Q: The target is a bacterial DUF3885 domain-containing protein, possibly just one domain of it: MDEPDIKLERPLFYNSPFGLRFEIGPSDQEIWNDENKELNRKYFSVALERAMSIFQGVFDPSDNIEIVYQIFSDGRRKIKKRSFIFKQVKSLANANIDLSDHRDIYSEDLDYKCECWKRVTISGITASELDTVQLFKAAINTDFPSLQPQFNGECYLINRTKQLVLNLYDDRGMDIVSNNKESLNGLYKSHNKLILDYDREHIDKVFS

The starting design is a 67-residue minibinder: SEAKREIAKEALEEVKYSEDEVEKFIEVIYALGELLGFSEELVERMVRRAEDPPYDSEDLIKRFLRL

A model of the two together, with the target as the first chain:
Amino acid sequence: MDEPDIKLERPLFYNSPFGLRFEIGPSDQEIWNDENKELNRKYFSVALERAMSIFQGVFDPSDNIEIVYQIFSDGRRKIKKRSFIFKQVKSLANANIDLSDHRDIYSEDLDYKCECWKRVTISGITASELDTVQLFKAAINTDFPSLQPQFNGECYLINRTKQLVLNLYDDRGMDIVSNNKESLNGLYKSHNKLILDYDREHIDKVFS
Amino acid sequence: SEAKREIAKEALEEVKYSEDEVEKFIEVIYALGELLGFSEELVERMVRRAEDPPYDSEDLIKRFLRL
């Protein structure tokens, strides 16, 4: 009997059987200095260091991965070939690229939004082919337009070798989820200090 | 654009007096996008952040107003 696939739905942590949620932007650092006009560069450098440390804990260079990138779209916004996400992969020559969409503008339960997105899946690559540093910078910078690079949308990194999914959803945090608790045990121990305070009690109950 | 930001700030800070702060925040963000011309990308991003626990209105207001 096959295990159910992990649903790629934000927030990944709350929609998955097993998960870890990490603090990325350090909570003991201010984001803005002096009347909220200047960004604190240490906040962002620590965030990147934390994100990369966690990634390296669960992605080996030779691991087979998939990148799922999606944007909210009412049909007019499209994922273009020159989009940022494609530039972060060293070679697309042997990669599989799949485009899909979802359009639900008549949902009775969505009084204030429609559930519409455009999605690309890049597969047939290894973790070593992804410029993770640039991708993670962009995700961390999302709410801070004076910083480069920039990134719109959601990005899921699927590790097919280790059977887990990573989502750095913005500077605040990162979700790592799996159908298999054992896939996450090592990360729970090695990066325990970074577990997001809000979710720590629940996570400790599952993994301790 | 300073006046635009102050109007938005006042509207968003009143959200905390609602029985459902998340729902009200989302309602106000959409209204501000339409009335004052904040970008659709910013509006949709803030809506998604409000739906993602934990909800922190002061943080979201700062991010929306680009402080």

How does it sit?

A: Its third helix supplies many contacts, with Arg45, Arg48 and Arg49 facing the target's Asp143, Glu154 and Asp170. The following loop lays Pro53 and Pro54 against target tyrosines. The fourth helix reaches the target's Trp32, Asp143 and Asp171, and the second rests on its Tyr112. All structures and binding effects here are computed, not measured. Each variant is built on the incumbent, the best design so far, and compared with it.

Q: Tell me if p.Pro53Leu compromises binding.

A: Yes, severely, in the prediction. The binder's Pro53 nestles against target Tyr14 and Tyr198, and its backbone hydrogen-bonds to target Arg21. With leucine, no reliable binding mode emerges. Proline's compact ring probably both fits the site and shapes the loop.

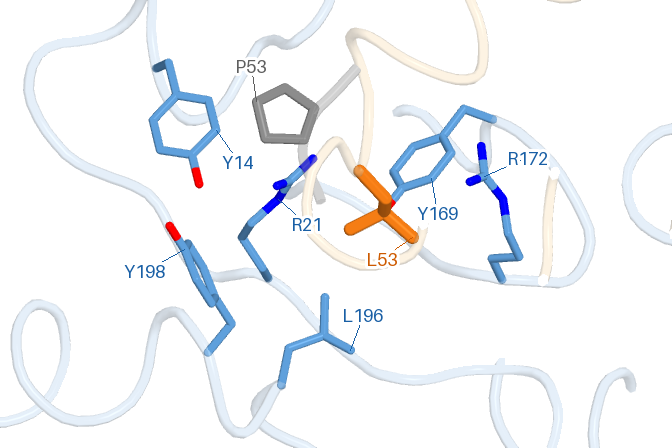
The p.Pro53Leu site near target Tyr14, Arg21 and Tyr198, with the old side chain gray, the new one orange and target residues blue. In every panel, a dashed line is a polar contact in that particular model; the text follows the consensus of the predictions, so the two can differ.

Q: What would you expect from p.Ile26Val?

A: Roughly unchanged binding, so the incumbent stays. In the second helix, isoleucine leans on target Tyr112, while the shorter valine only grazes it. That contact seems to contribute little.

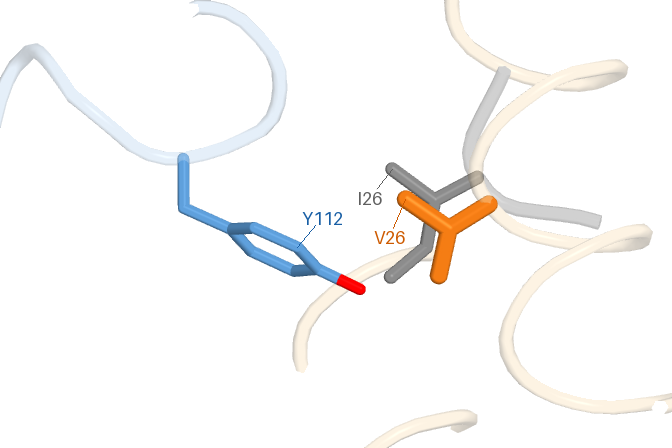
The p.Ile26Val site beside target Tyr112.

Q: Does the p.Glu51Gln variant bind more tightly than the incumbent?

A: No, less tightly, as modelled. The binder's Glu51, ending the third helix, forms a salt bridge with target Lys113. Neutral glutamine finds no lasting partner, and binder Tyr30 loses hold of target Tyr112. The negative charge appears useful here.

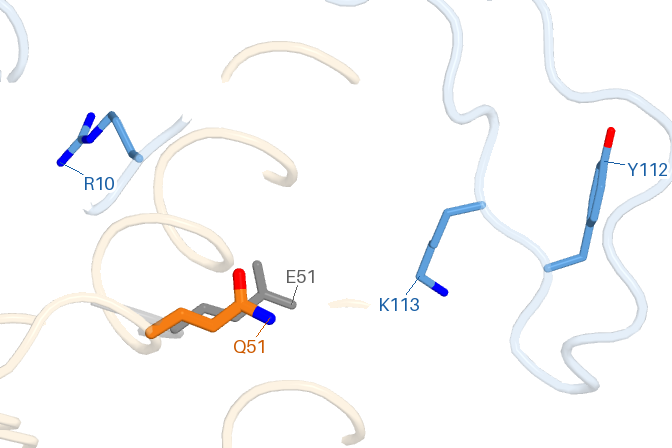
The p.Glu51Gln site with target Arg10, Tyr112 and Lys113.

Q: What's the verdict on p.Pro53Glu?

A: Very unfavourable, with much weaker predicted binding. The ring that lay against target Tyr14 and Tyr198 is gone, and again the binder cannot be placed with confidence. Since greasy and charged replacements both fare badly, proline's own geometry is probably what counts.

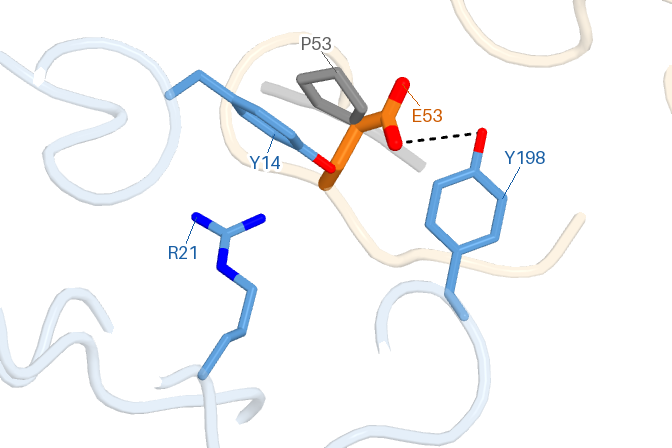
The p.Pro53Glu site with target Tyr14, Arg21 and Tyr198.

Q: Tell me if p.Arg48Glu compromises binding.

A: Yes, the computed loss is large. In the third helix, Arg48 pairs with target Glu154 and lies along target Arg10 despite their like charges. Glutamate loses the salt bridge and hardly reaches Arg10. Putting an acid near Glu154 plausibly turns attraction into repulsion.

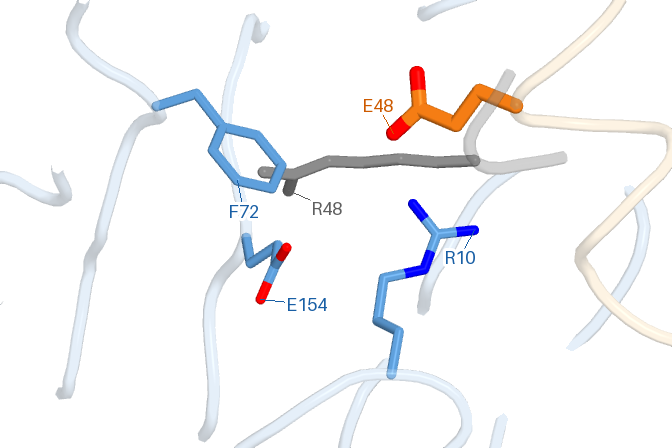
The p.Arg48Glu site with target Arg10, Phe72 and Glu154.

Q: What would you expect from p.Arg45Tyr?

A: Expect much weaker binding. The binder's Arg45, one turn earlier, presses on target Thr142 and forms a salt bridge with Asp143. Tyrosine touches both and hydrogen-bonds to Asp143, but a neutral bond apparently cannot replace the charge pair.

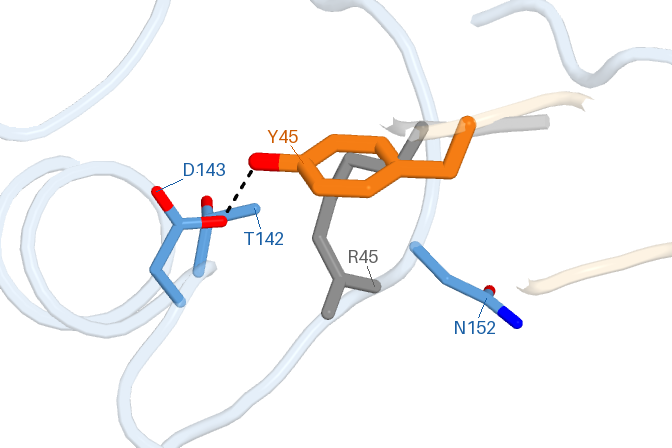
The p.Arg45Tyr site with target Thr142 and Asp143.

Q: Does p.Arg45Glu give tighter binding than the incumbent?

A: No, it is predicted to bind far less tightly. Glutamate gives up target Thr142 and Asp143 and pairs with target Arg10 instead. Together with the tyrosine result, this suggests that position 45 needs a positive charge facing Asp143.

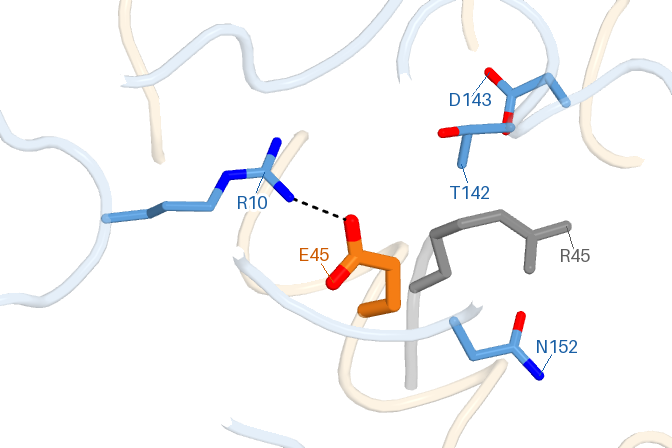
The p.Arg45Glu site with target Arg10, Thr142 and Asp143.

Q: What's the verdict on p.Pro54Asp?

A: Strongly unfavourable for modelled binding. The loop's second proline rests on target Tyr198, and aspartate leaves no dependable arrangement of the complex. It may both loosen the loop and offer the aromatic ring a poor partner.

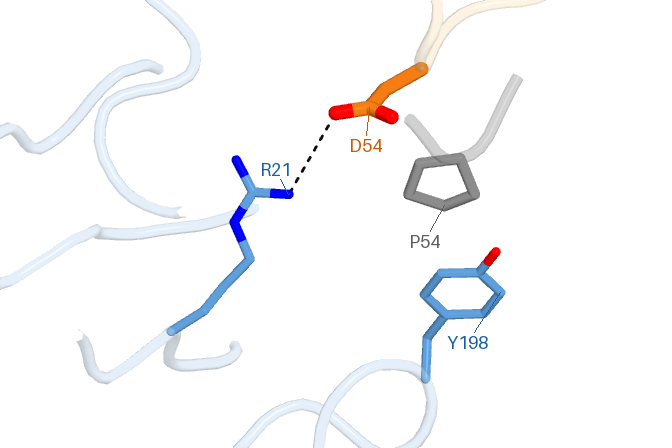
The p.Pro54Asp site with target Arg21 and Tyr198.

Q: Tell me if p.Leu67Gln compromises binding.

A: It doesn't; predicted binding strengthens, and this variant becomes the incumbent. The binder's terminal leucine hydrogen-bonds to target Trp32 through its backbone. Glutamine instead bonds to the backbone of target Asp143, so a polar side chain may anchor the tail better. The gain comes even though binder Glu41 loses its salt bridge with target Arg77.

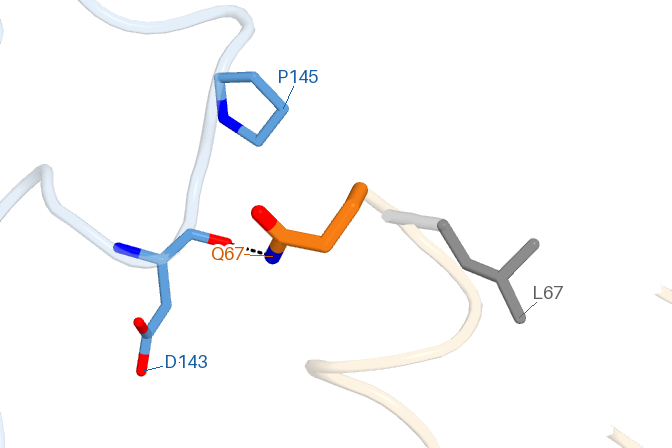
The p.Leu67Gln site with target Asp143 and Pro145, with the old binder superimposed on the new pose.

Q: What would you expect from p.Glu41Arg?

A: About the same binding, so the mutation is not kept. In the incumbent's third helix, Glu41 touches target Asn152. Arginine preserves that contact and adds one with target Arg77, where like charges may cancel any benefit.

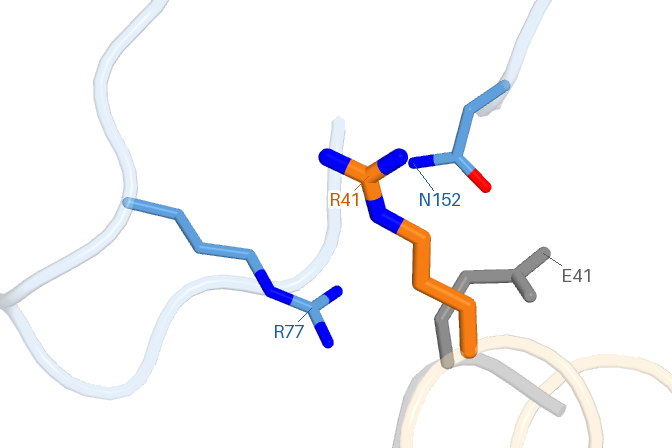
The p.Glu41Arg site with target Arg77 and Asn152.

Q: Does the p.Arg63His variant bind more tightly than the incumbent?

A: No, far less tightly, by the prediction. From the fourth helix, Arg63 bridges target Asp143 and Asp171 and lies against target Arg172. Histidine yields no trustworthy docking. Shorter and mostly uncharged, it probably cannot hold both acids.

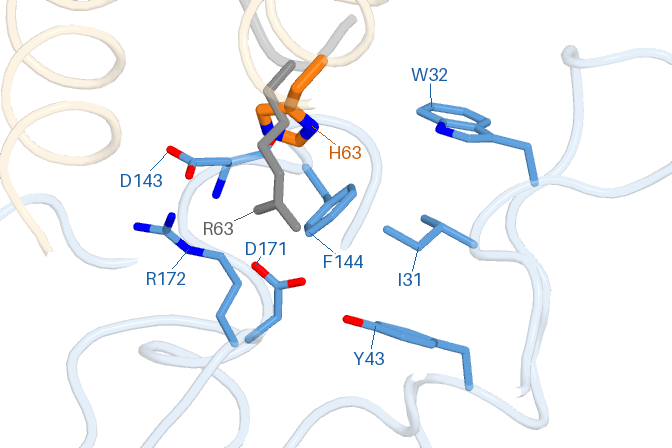
The p.Arg63His site with target Asp143, Asp171 and Arg172.

Q: What's the verdict on p.Arg49Met?

A: Unfavourable, with a steep drop in computed binding. The binder's Arg49 forms salt bridges with target Asp143 and Asp170. Methionine still fits against Asp143 and Arg172 and keeps the backbone hydrogen bond to the latter, but both salt bridges vanish. Filling the space without the charge seems insufficient.

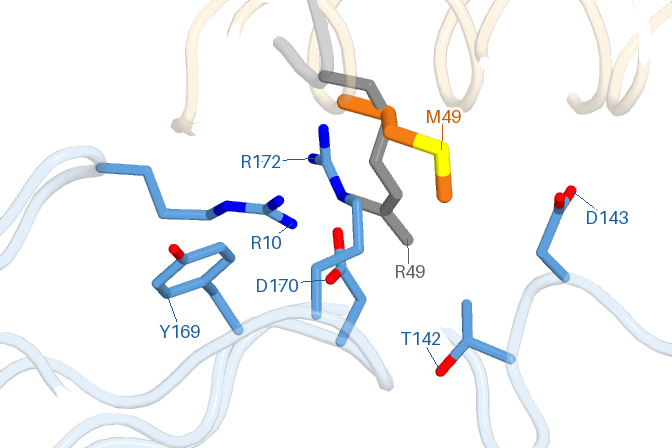
The p.Arg49Met site with target Asp143, Asp170 and Arg172.

Q: Tell me if p.Met46Phe compromises binding.

A: Yes, modelled binding weakens. At this third-helix position, both side chains merely brush target Asp143, so their direct contacts don't explain the loss. The bulky ring might disturb the binder's own packing.

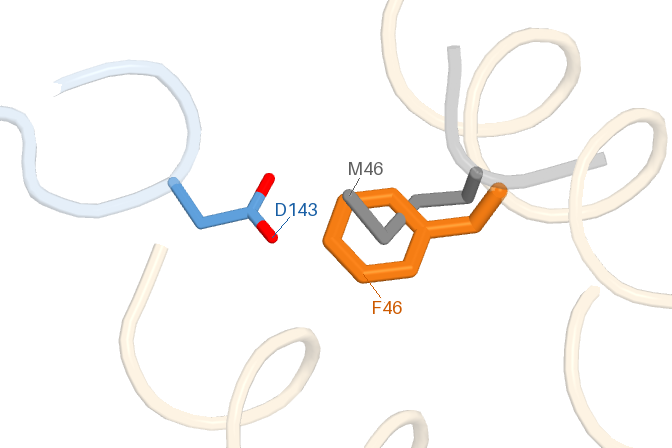
The p.Met46Phe site near target Asp143.

Q: What would you expect from p.Arg66Gln?

A: Expect little change, and the incumbent stands. Late in the fourth helix, Arg66 touches target Trp32 and Asn36. Glutamine retains only Trp32, suggesting that the charge and extra reach are dispensable.

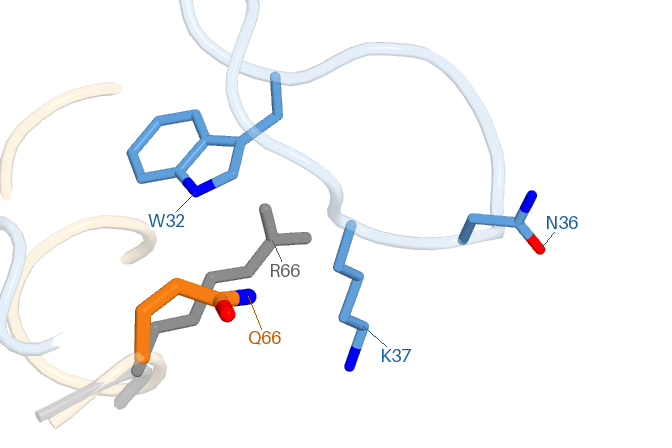
The p.Arg66Gln site with target Trp32, Asn36 and Lys37.

Q: Does the p.Asp52Asn variant bind more tightly than the incumbent?

A: Yes, it is predicted to, and it takes over as incumbent. Just before the loop prolines, Asp52 now pairs with target Arg10 but sits near the like-charged target Asp170. Asparagine gives up that salt bridge, settles against target Pro11 and Tyr169, and hydrogen-bonds to target Arg21. The amide likely relieves repulsion while remaining a good polar partner.

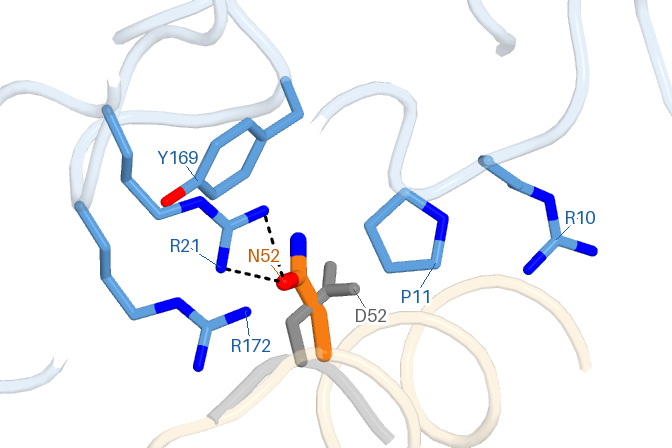
The p.Asp52Asn site with target Arg10, Pro11, Arg21 and Tyr169.

Q: What's the verdict on p.Lys62Arg?

A: Unfavourable, with weaker predicted binding, so it is dropped. The fourth helix's Lys62 rests on target Trp32 and pairs with target Asp34. Arginine keeps Trp32 but misses the salt bridge, and binder Asn52 loses its contacts with target Pro11 and Arg21. The charge is the same, so shape probably makes the difference.

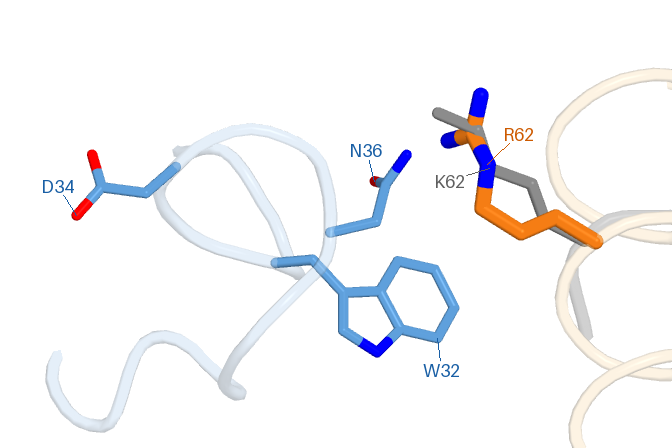
The p.Lys62Arg site with target Trp32, Asp34 and Asn36.

Q: Which design is best overall?

A: The one carrying p.Asp52Asn and p.Leu67Gln, with a confidently modelled interface and far better predicted binding than the start: SEAKREIAKEALEEVKYSEDEVEKFIEVIYALGELLGFSEELVERMVRRAENPPYDSEDLIKRFLRQ

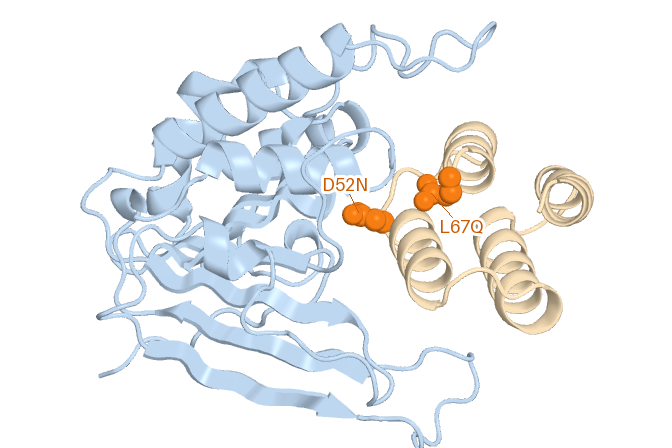
The final complex, with the target pale blue, the binder pale orange and the side chains from p.Asp52Asn and p.Leu67Gln as orange spheres.

Q: What does this target want from a binder?

A: The predictions favour arginines at binder positions 45, 48, 49 and 63, meeting the target's Asp143, Glu154, Asp170 and Asp171. They also favour prolines at 53 and 54 against the target's Tyr14 and Tyr198. Every replacement tried at these six positions carries a large predicted cost.

Around that core, the preferred binder residues are an acid at 51, lysine at 62 for target Trp32 and Asp34, and neutral amides at 52 and 67, hydrogen-bonding to target Arg21 and the Asp143 backbone respectively. Positions 26, 41 and 66 tolerate the changes tried.

The predictions argue against neutralising or reversing the key arginines, disturbing the proline pair, placing an acid close to target Asp170, or swapping binder Met46 for a bulky aromatic ring.